# Mutating a minibinder against a GNAT family N-acetyltransferase

A tryptophan, the largest of the amino acids, sat in a loop of the target, a GNAT family N-acetyltransferase. That loop and the helix before it formed the site for an 82-residue minibinder. All structures and binding effects described here were predicted by computation, and none was measured in a laboratory.

Target sequence: MNDTTRGDRAPEPVTDGIPAGYEVSTDPDRLDLALIHHWLSTDAYWALGRPRERQDRAVAGSLNFGLYEKDTAGGGPARQVGYARVVTDHTTFAWLCDVYIAPVARGKGLGTALVTHIRDHLAPCGLRRILLATGDAHEIYARVGFEPLADPGKWMALGFR

Starting binder: MSLEEKALEFFEEVAGLKVSNAEVKVYNPEPEEDEDVVLALSIKVNEDTYYVVLGRDDGGKVRLELYKYENLDQVLVKTKII

The predicted pose of the binder on its target:
Amino acid sequence: MNDTTRGDRAPEPVTDGIPAGYEVSTDPDRLDLALIHHWLSTDAYWALGRPRERQDRAVAGSLNFGLYEKDTAGGGPARQVGYARVVTDHTTFAWLCDVYIAPVARGKGLGTALVTHIRDHLAPCGLRRILLATGDAHEIYARVGFEPLADPGKWMALGFR
Amino acid sequence: MSLEEKALEFFEEVAGLKVSNAEVKVYNPEPEEDEDVVLALSIKVNEDTYYVVLGRDDGGKVRLELYKYENLDQVLVKTKII
Repeated sequence: MNDTTRGDRAPEPVTDGIPAGYEVSTDPDRLDLALIHHWLSTDAYWALGRPRERQDRAVAGSLNFGLYEKDTAGGGPARQVGYARVVTDHTTFAWLCDVYIAPVARGKGLGTALVTHIRDHLAPCGLRRILLATGDAHEIYARVGFEPLADPGKWMALGFR
Repeated sequence: MSLEEKALEFFEEVAGLKVSNAEVKVYNPEPEEDEDVVLALSIKVNEDTYYVVLGRDDGGKVRLELYKYENLDQVLVKTKII
């Protein structure tokens, strides 16, 4: 799971809203699937080399959040600058993954804002918890309200080779 | 030679490019979704062309996989067991 660079996000506070000039949408028709795949498969440590077909299946089975920059120079439509994916039944469980902010949009607190938005989007669902795994962004997720598992020994995994 | 050095050599041989003309990122070998990966490199040649080299543990050997990205399209170019 990847987000803004660790050093770049430190000055940005956790906010309840997306900064001006940006918006988040769960509309699947707005997603730039080829761009998302390229970002994750070339620049996300957890997804490097992920096949396009596998990425597309993951998107199809998930709740997806696109982050968009409004009013791009040159008068074009809103540009996708970020992404996150939630595997969820909308009632008991959610797994947050594939959080990615494009390099040109980093250093603006957008990773934290996106995750905060997702937390708030899911809050009415009555979920027991939102889970994630991170190799290097524990402090970002802690600011949003995530904590290490209270009893990691209760969690088990079956690995496929 | 290190696994990273072997992977870069594989890239140069197959792509016909020099690493010195590209931006290389080396990733830690703990992808959460792909636990057999022991090496991961991303190699940016220019804005439209990237390569990724994965090394996967394969029964005690390492299978190198070279992917090419061109204008967002991904192709597996070659594999090699080392």

The binder laid its sheet across the site. Its Lys25 formed a salt bridge with target Asp43, and its Tyr27, Val52 and Leu54 gathered around target Leu48. Each mutant of the binder was made from the running best and compared with it.

## Phenylalanine in place of Leu72

Leu72, in a binder loop, rested against target Ala34 and His38. With phenylalanine, predicted binding was unchanged, and leucine stayed. The ring also reached target Leu35, but binder Tyr27 lost a hydrogen bond, possibly offsetting the gain.

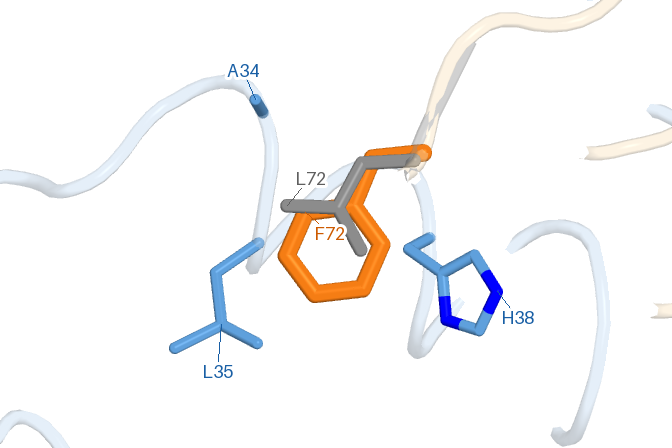
Phenylalanine (orange) in place of Leu72 (gray), with target Ala34, Leu35 and His38 (blue). Dashes in these pictures mark polar contacts in a single prediction; some don't hold up in repeat predictions, and the text doesn't count them.

## Phenylalanine in place of Tyr27

Tyr27, on the first strand, touched target Asp43, Tyr45 and Leu48 and hydrogen-bonded to the side chain and backbone of Asp43. The phenylalanine mutant ranked far lower and was dropped. The binder sat differently, with the ring touching only target Tyr45, suggesting that the hydroxyl had helped to position it.

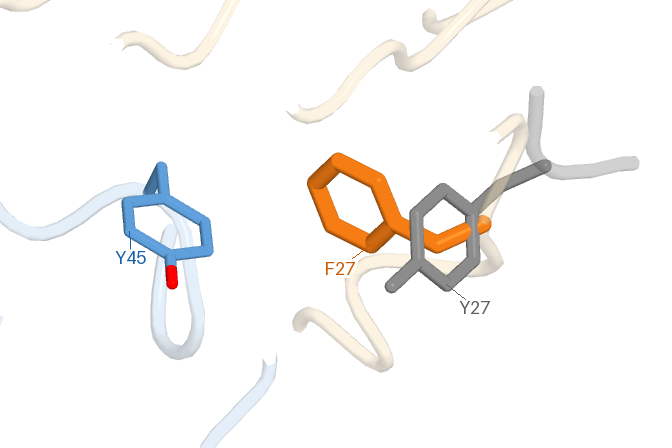
Phenylalanine in place of Tyr27 beside target Tyr45, with the old binder laid onto the new pose.

## Asparagine in place of Tyr27

Asparagine offered a short, polar side chain where tyrosine had spanned target Asp43, Tyr45 and Leu48. Predicted binding was greatly reduced, so tyrosine remained. The binder could not be placed reliably, and polarity without the ring was probably insufficient.

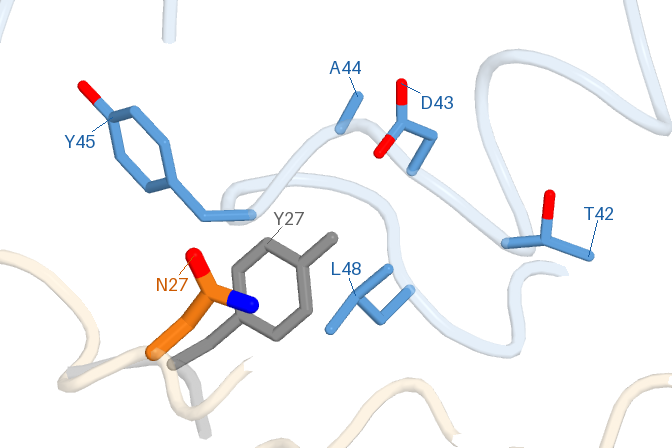
Asparagine in place of Tyr27, with target Thr42, Asp43, Tyr45 and Leu48.

## Phenylalanine in place of Pro31

Pro31, in a binder loop, had no lasting contact with the target. Phenylalanine was predicted to improve binding, and this mutant became the running best. The ring lay against target Tyr45 and Gly135, while binder Glu32 and Glu33 gained hydrogen bonds to the backbones of target Leu48 and Trp46, respectively. Removing proline may have freed the loop to settle as the ring buried new surface.

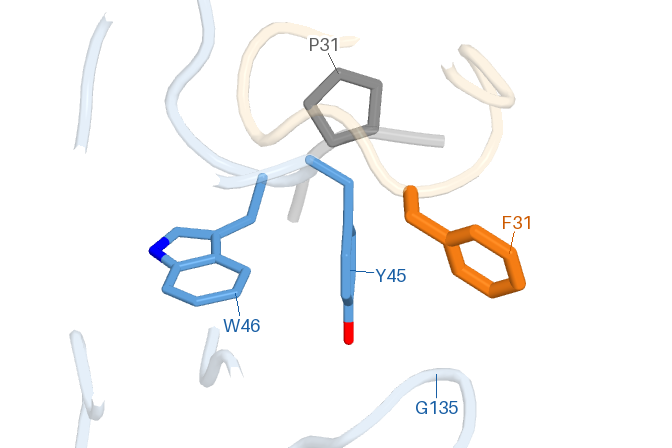
Phenylalanine in place of Pro31, with target Tyr45, Trp46 and Gly135.

## Leucine in place of Glu35

Further along that loop, Glu35 only grazed target Arg161. Leucine left predicted binding essentially unchanged and was not adopted. It contacted target Gly159 and Arg161, and its backbone hydrogen-bonded to the latter, but binder Tyr27 lost a bond to target Thr42. These effects may have cancelled.

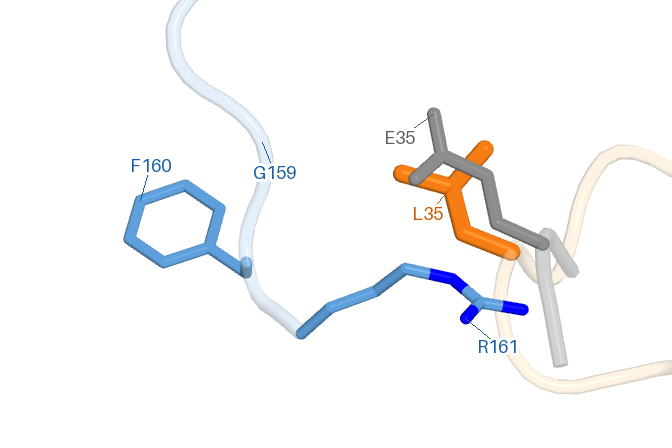
Leucine in place of Glu35, with target Gly159, Phe160 and Arg161.

## Threonine in place of Tyr27

Tyr27 now hydrogen-bonded to target Thr42 and Asp43 while keeping its packing. The threonine mutant was expected to be a much weaker binder and was discarded. Threonine still touched target Tyr45 and Leu48, but both bonds vanished, as did those of binder Glu32 and Glu33. The small side chain apparently unsettled the neighboring loop.

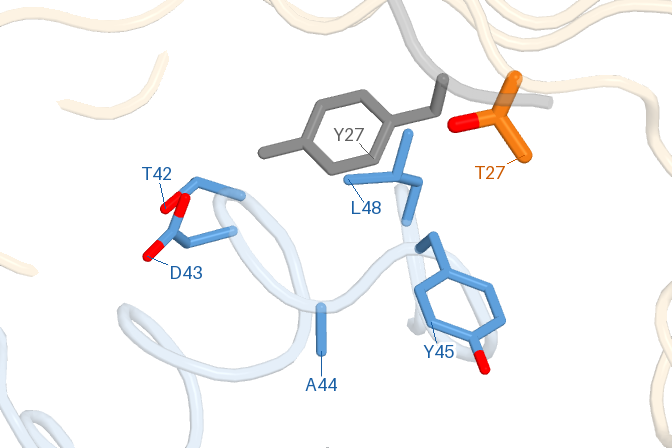
Threonine in place of Tyr27, with target Thr42, Asp43, Tyr45 and Leu48.

## Methionine, glutamine, leucine and phenylalanine in place of Glu32, Glu35, Ser42 and Val52

In the binder loop, Glu32 bonded to the backbone of target Leu48, and Glu35 brushed target Arg161. In the sheet, Ser42 bonded to the backbone of target Thr42, and Val52 touched target Thr42 and Leu48. Together the mutations were predicted to impair binding severely, and none was kept. No dependable binding arrangement emerged. Bulkier sheet residues may have crowded the interface, but no single mutation could be blamed.

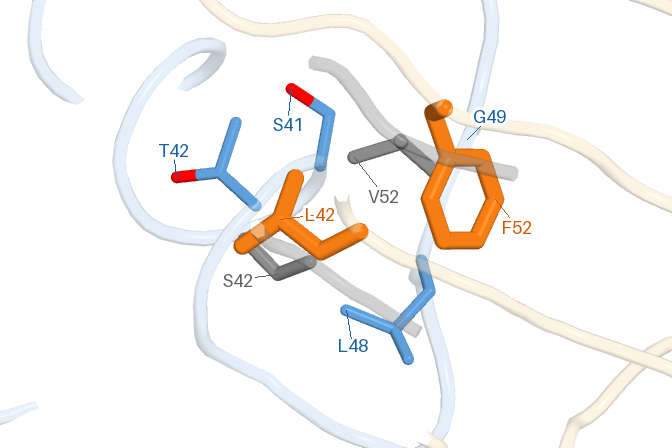
Phenylalanine in place of Val52 and leucine in place of Ser42, with target Ser41, Thr42, Leu48 and Gly49.

## Leucine in place of Tyr69

Tyr69, on the fourth strand, covered His38, Ser41 and Thr42 of the target helix and hydrogen-bonded to Ser41. The leucine mutant ranked far lower and was set aside. Its placement was uncertain, perhaps because leucine supplied neither a flat ring nor a hydroxyl.

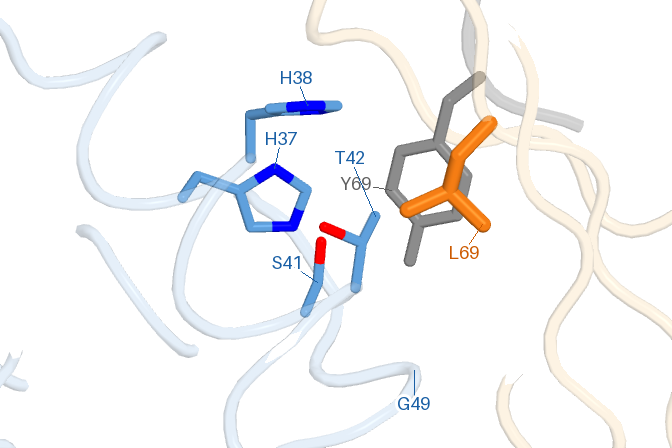
Leucine in place of Tyr69, with target His37, His38, Ser41 and Thr42.

## Valine, leucine, serine and glutamate in place of Glu4, Glu35, Asn46 and Asp73

Binder Glu4 in the helix, Asn46 on the second strand and Asp73 on the fifth had no stable target contacts, and Glu35 skimmed target Arg161. Predicted binding was improved, and all four mutations entered the running best. Of the new residues, only Leu35 engaged the target, again at Gly159 and Arg161. Because that mutation alone had been neutral, the contacts did not explain the gain.

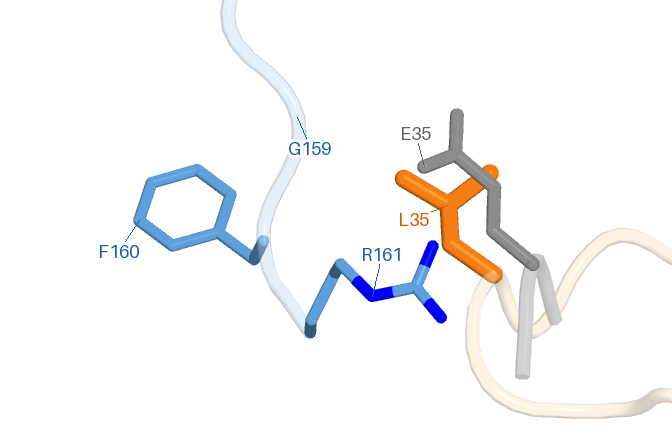
Leucine in place of Glu35, with target Gly159, Phe160 and Arg161.

## Histidine in place of Tyr27

In this running best, Tyr27 leaned on target Tyr45 and Leu48 without its earlier hydrogen bonds. Histidine sharply reduced predicted binding and was rejected. It touched the same two residues, although binder Leu35 lost contact with target Gly159. Tyrosine's exact size and shape therefore seemed to matter beyond its hydrogen bonding.

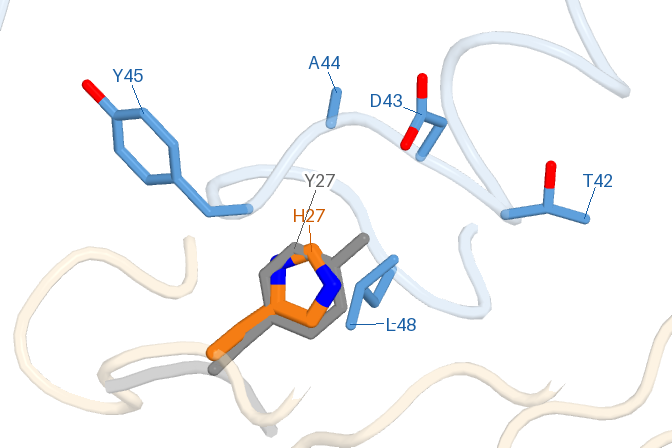
Histidine in place of Tyr27, with target Asp43, Tyr45 and Leu48.

## Alanine in place of Ser42

Ser42, on the second strand, had lost its hydrogen bond and only lightly touched target Thr42 and Leu48. The alanine mutant ranked about the same, so serine stayed. Alanine made equally slight contact, suggesting that the hydroxyl was dispensable. A new salt bridge between binder Asp57 and target Arg161 brought no evident benefit.

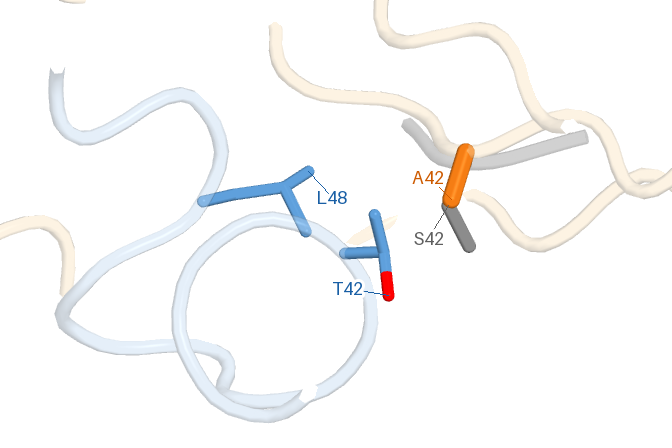
Alanine in place of Ser42, with target Thr42 and Leu48.

## Histidine in place of Glu32

Glu32 met the target only through a hydrogen bond to the Leu48 backbone. The histidine mutant was expected to be a stronger binder and became the running best. Histidine kept the bond and added packing against target Trp46 and Leu48, while binder Tyr69 and Gln74 gained bonds to target Ser41. A polar ring probably suited this mixture of exposed backbone and hydrophobic side chains.

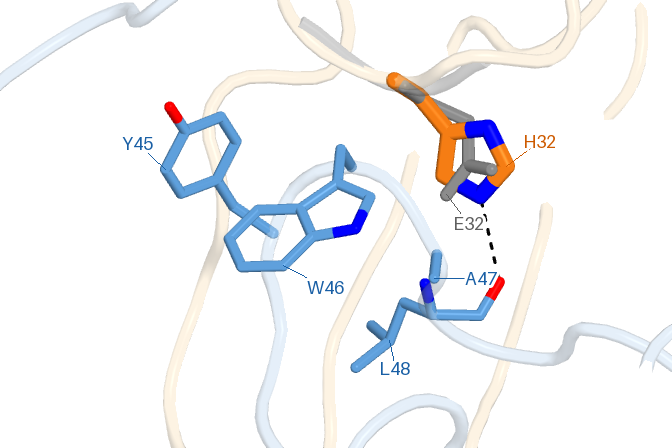
Histidine in place of Glu32, with target Tyr45, Trp46, Ala47 and Leu48.

## Valine, tyrosine, alanine and isoleucine in place of Ala22, Phe31, Leu39 and Leu41

Binder Phe31 lay against target Tyr45 and Gly135, and Leu41, on the second strand, grazed target Leu48. Binder Ala22, in a loop, and Leu39 made no persistent contact. Predicted binding was unchanged, and the set was not retained. Tyr31 had the same partners as phenylalanine, suggesting that either ring could serve.

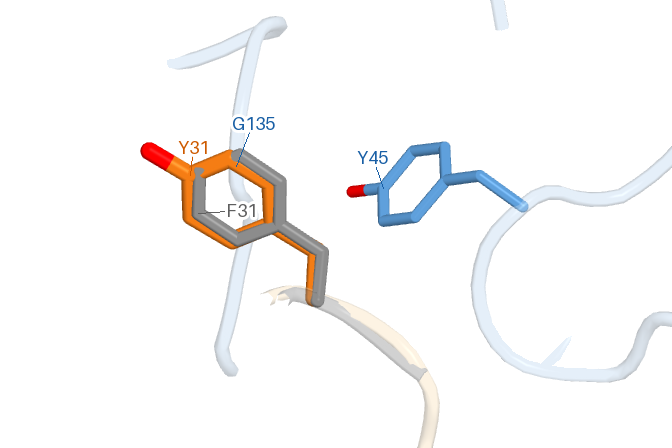
Tyrosine in place of Phe31, with target Tyr45 and Gly135.

## Isoleucine in place of Tyr67

Tyr67, on the fourth strand, scarcely reached target Gly49. The isoleucine mutant ranked about level and was not carried forward. Its contact was just as marginal, which probably explained the tolerance, although binder Gln74 lost its bond to target Gly49.

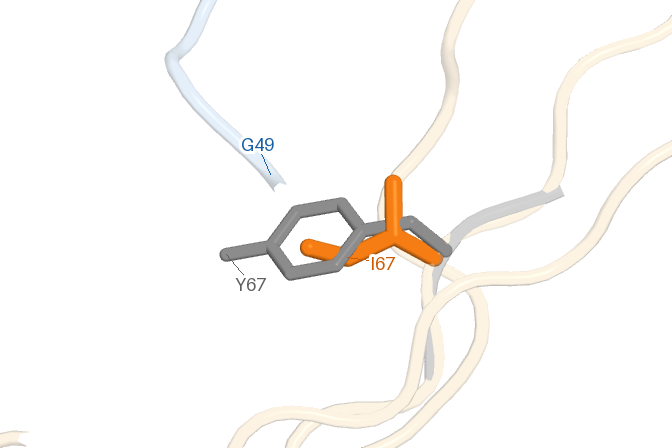
Isoleucine in place of Tyr67, with target Gly49.

## Threonine in place of Tyr50

Tyr50, on the third strand, rested on target His38 and Thr42. Predicted binding was unchanged with threonine, and tyrosine stayed. Threonine reached only target Thr42, so the ring's contact with His38 apparently contributed little.

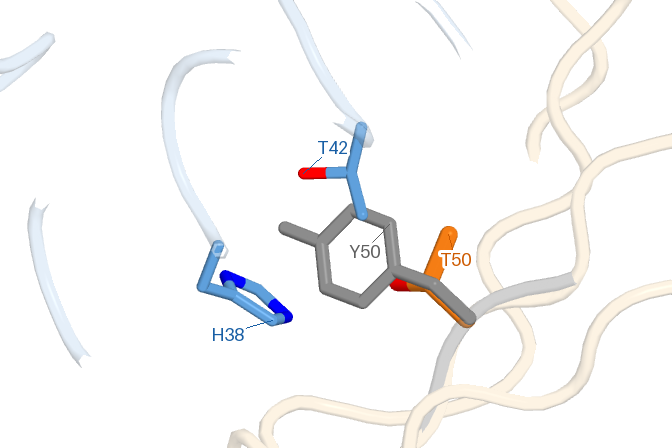
Threonine in place of Tyr50, with target His38 and Thr42.

## Proline, glutamate, aspartate and glutamate in place of Phe31, His32, Glu33 and Leu35

These binder loop residues together covered target Tyr45 through Leu48, Gly135, Gly159 and Arg161, and Glu33 formed a salt bridge with target Arg50. The mutant ranked far lower and was dropped. Asp33 preserved the salt bridge and Glu32 engaged target Trp46, but most of the loop's packing disappeared. That collective loss was the likely cause.

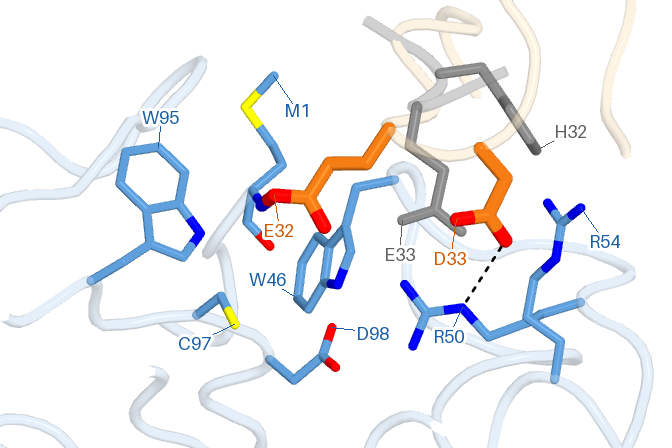
Aspartate in place of Glu33 and glutamate in place of His32, with target residues including Trp46, Arg50 and Arg54.

## Glutamate in place of Gln74

Gln74, on the fifth strand, touched target His37 and hydrogen-bonded to target Ser41 and the backbone of Gly49, Arg50 and Arg52. Glutamate was predicted to impair binding, so glutamine remained. Glu74 held no stable contact, and binder Tyr69 lost its bonds to target Ser41. Unlike an amide, a carboxylate cannot donate hydrogen bonds to backbone carbonyls, which probably accounted for the loss.

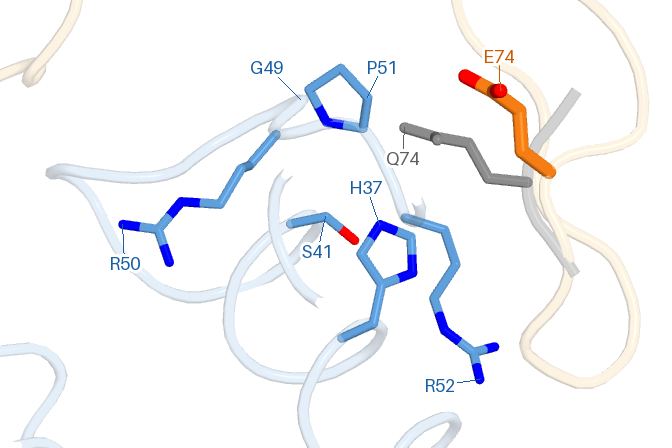
Glutamate in place of Gln74, with target His37, Ser41 and Gly49 through Arg52.

## Isoleucine in place of His32

His32 nestled against target Trp46 and Leu48 and bonded to the Leu48 backbone. With isoleucine, predicted binding was greatly reduced, and histidine was kept. Isoleucine merely brushed target Tyr45 and Trp46, suggesting that hydrophobic bulk could not replace a flat, hydrogen-bonding side chain.

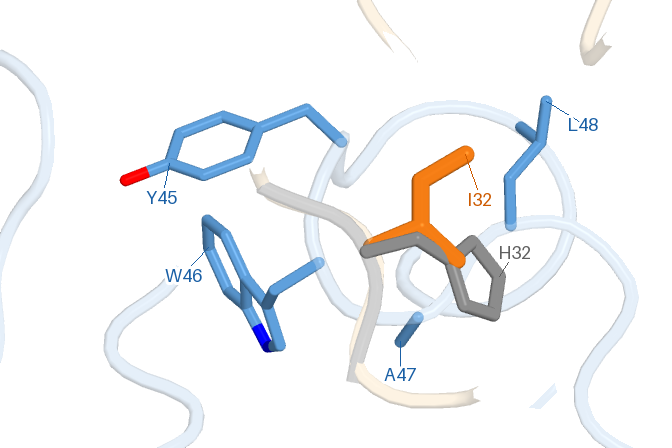
Isoleucine in place of His32, with target Tyr45, Trp46, Ala47 and Leu48.

## The final design and the target's preferences

The best design overall was the mutant that introduced His32: MSLVEKALEFFEEVAGLKVSNAEVKVYNPEFHEDLDVVLALSIKVSEDTYYVVLGRDDGGKVRLELYKYENLEQVLVKTKII

It carried Val4, Phe31, His32, Leu35, Ser46 and Glu73, ranked far higher than the starting binder, and had a confidently predicted interface.

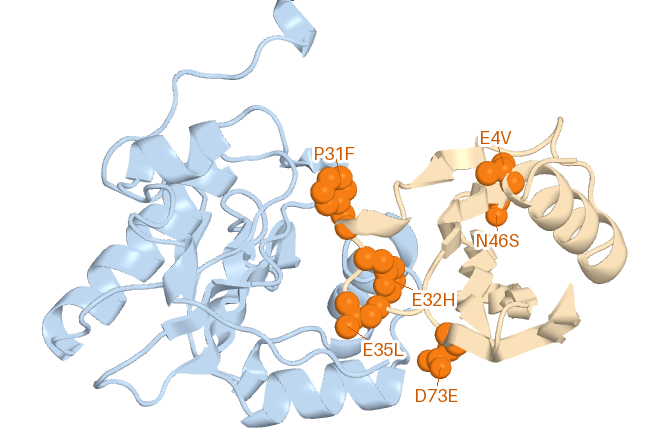
The final complex, with the target pale blue, the binder pale orange and the side chains that differ from the start as orange spheres.

The predictions favored three anchors on the binder's sheet: Tyr27 against target Tyr45 and Leu48, Tyr69 on the target helix around Ser41, and the neutral amide of Gln74 facing exposed target backbone. In the binder's loop, they favored an aromatic ring at position 31 beside target Tyr45, and a hydrogen-bonding ring at 32 beside target Trp46 and Leu48. Binder Lys25, Glu33 and Asp34 complemented the charges of target Asp43, Arg50 and Arg54, though none was tested alone. Leucine at binder position 35 accompanied a gain only in combination.

Binder positions 42, 50, 67 and 72 each tolerated a single mutation without benefit, so extra contact did not guarantee better predicted binding. The changes to avoid were replacing either anchoring tyrosine, putting a negative charge at 74, placing isoleucine at 32 and stripping the loop of its packing. Added bulk at binder positions 42 and 52 was also suspect, although it was tried only alongside other mutations.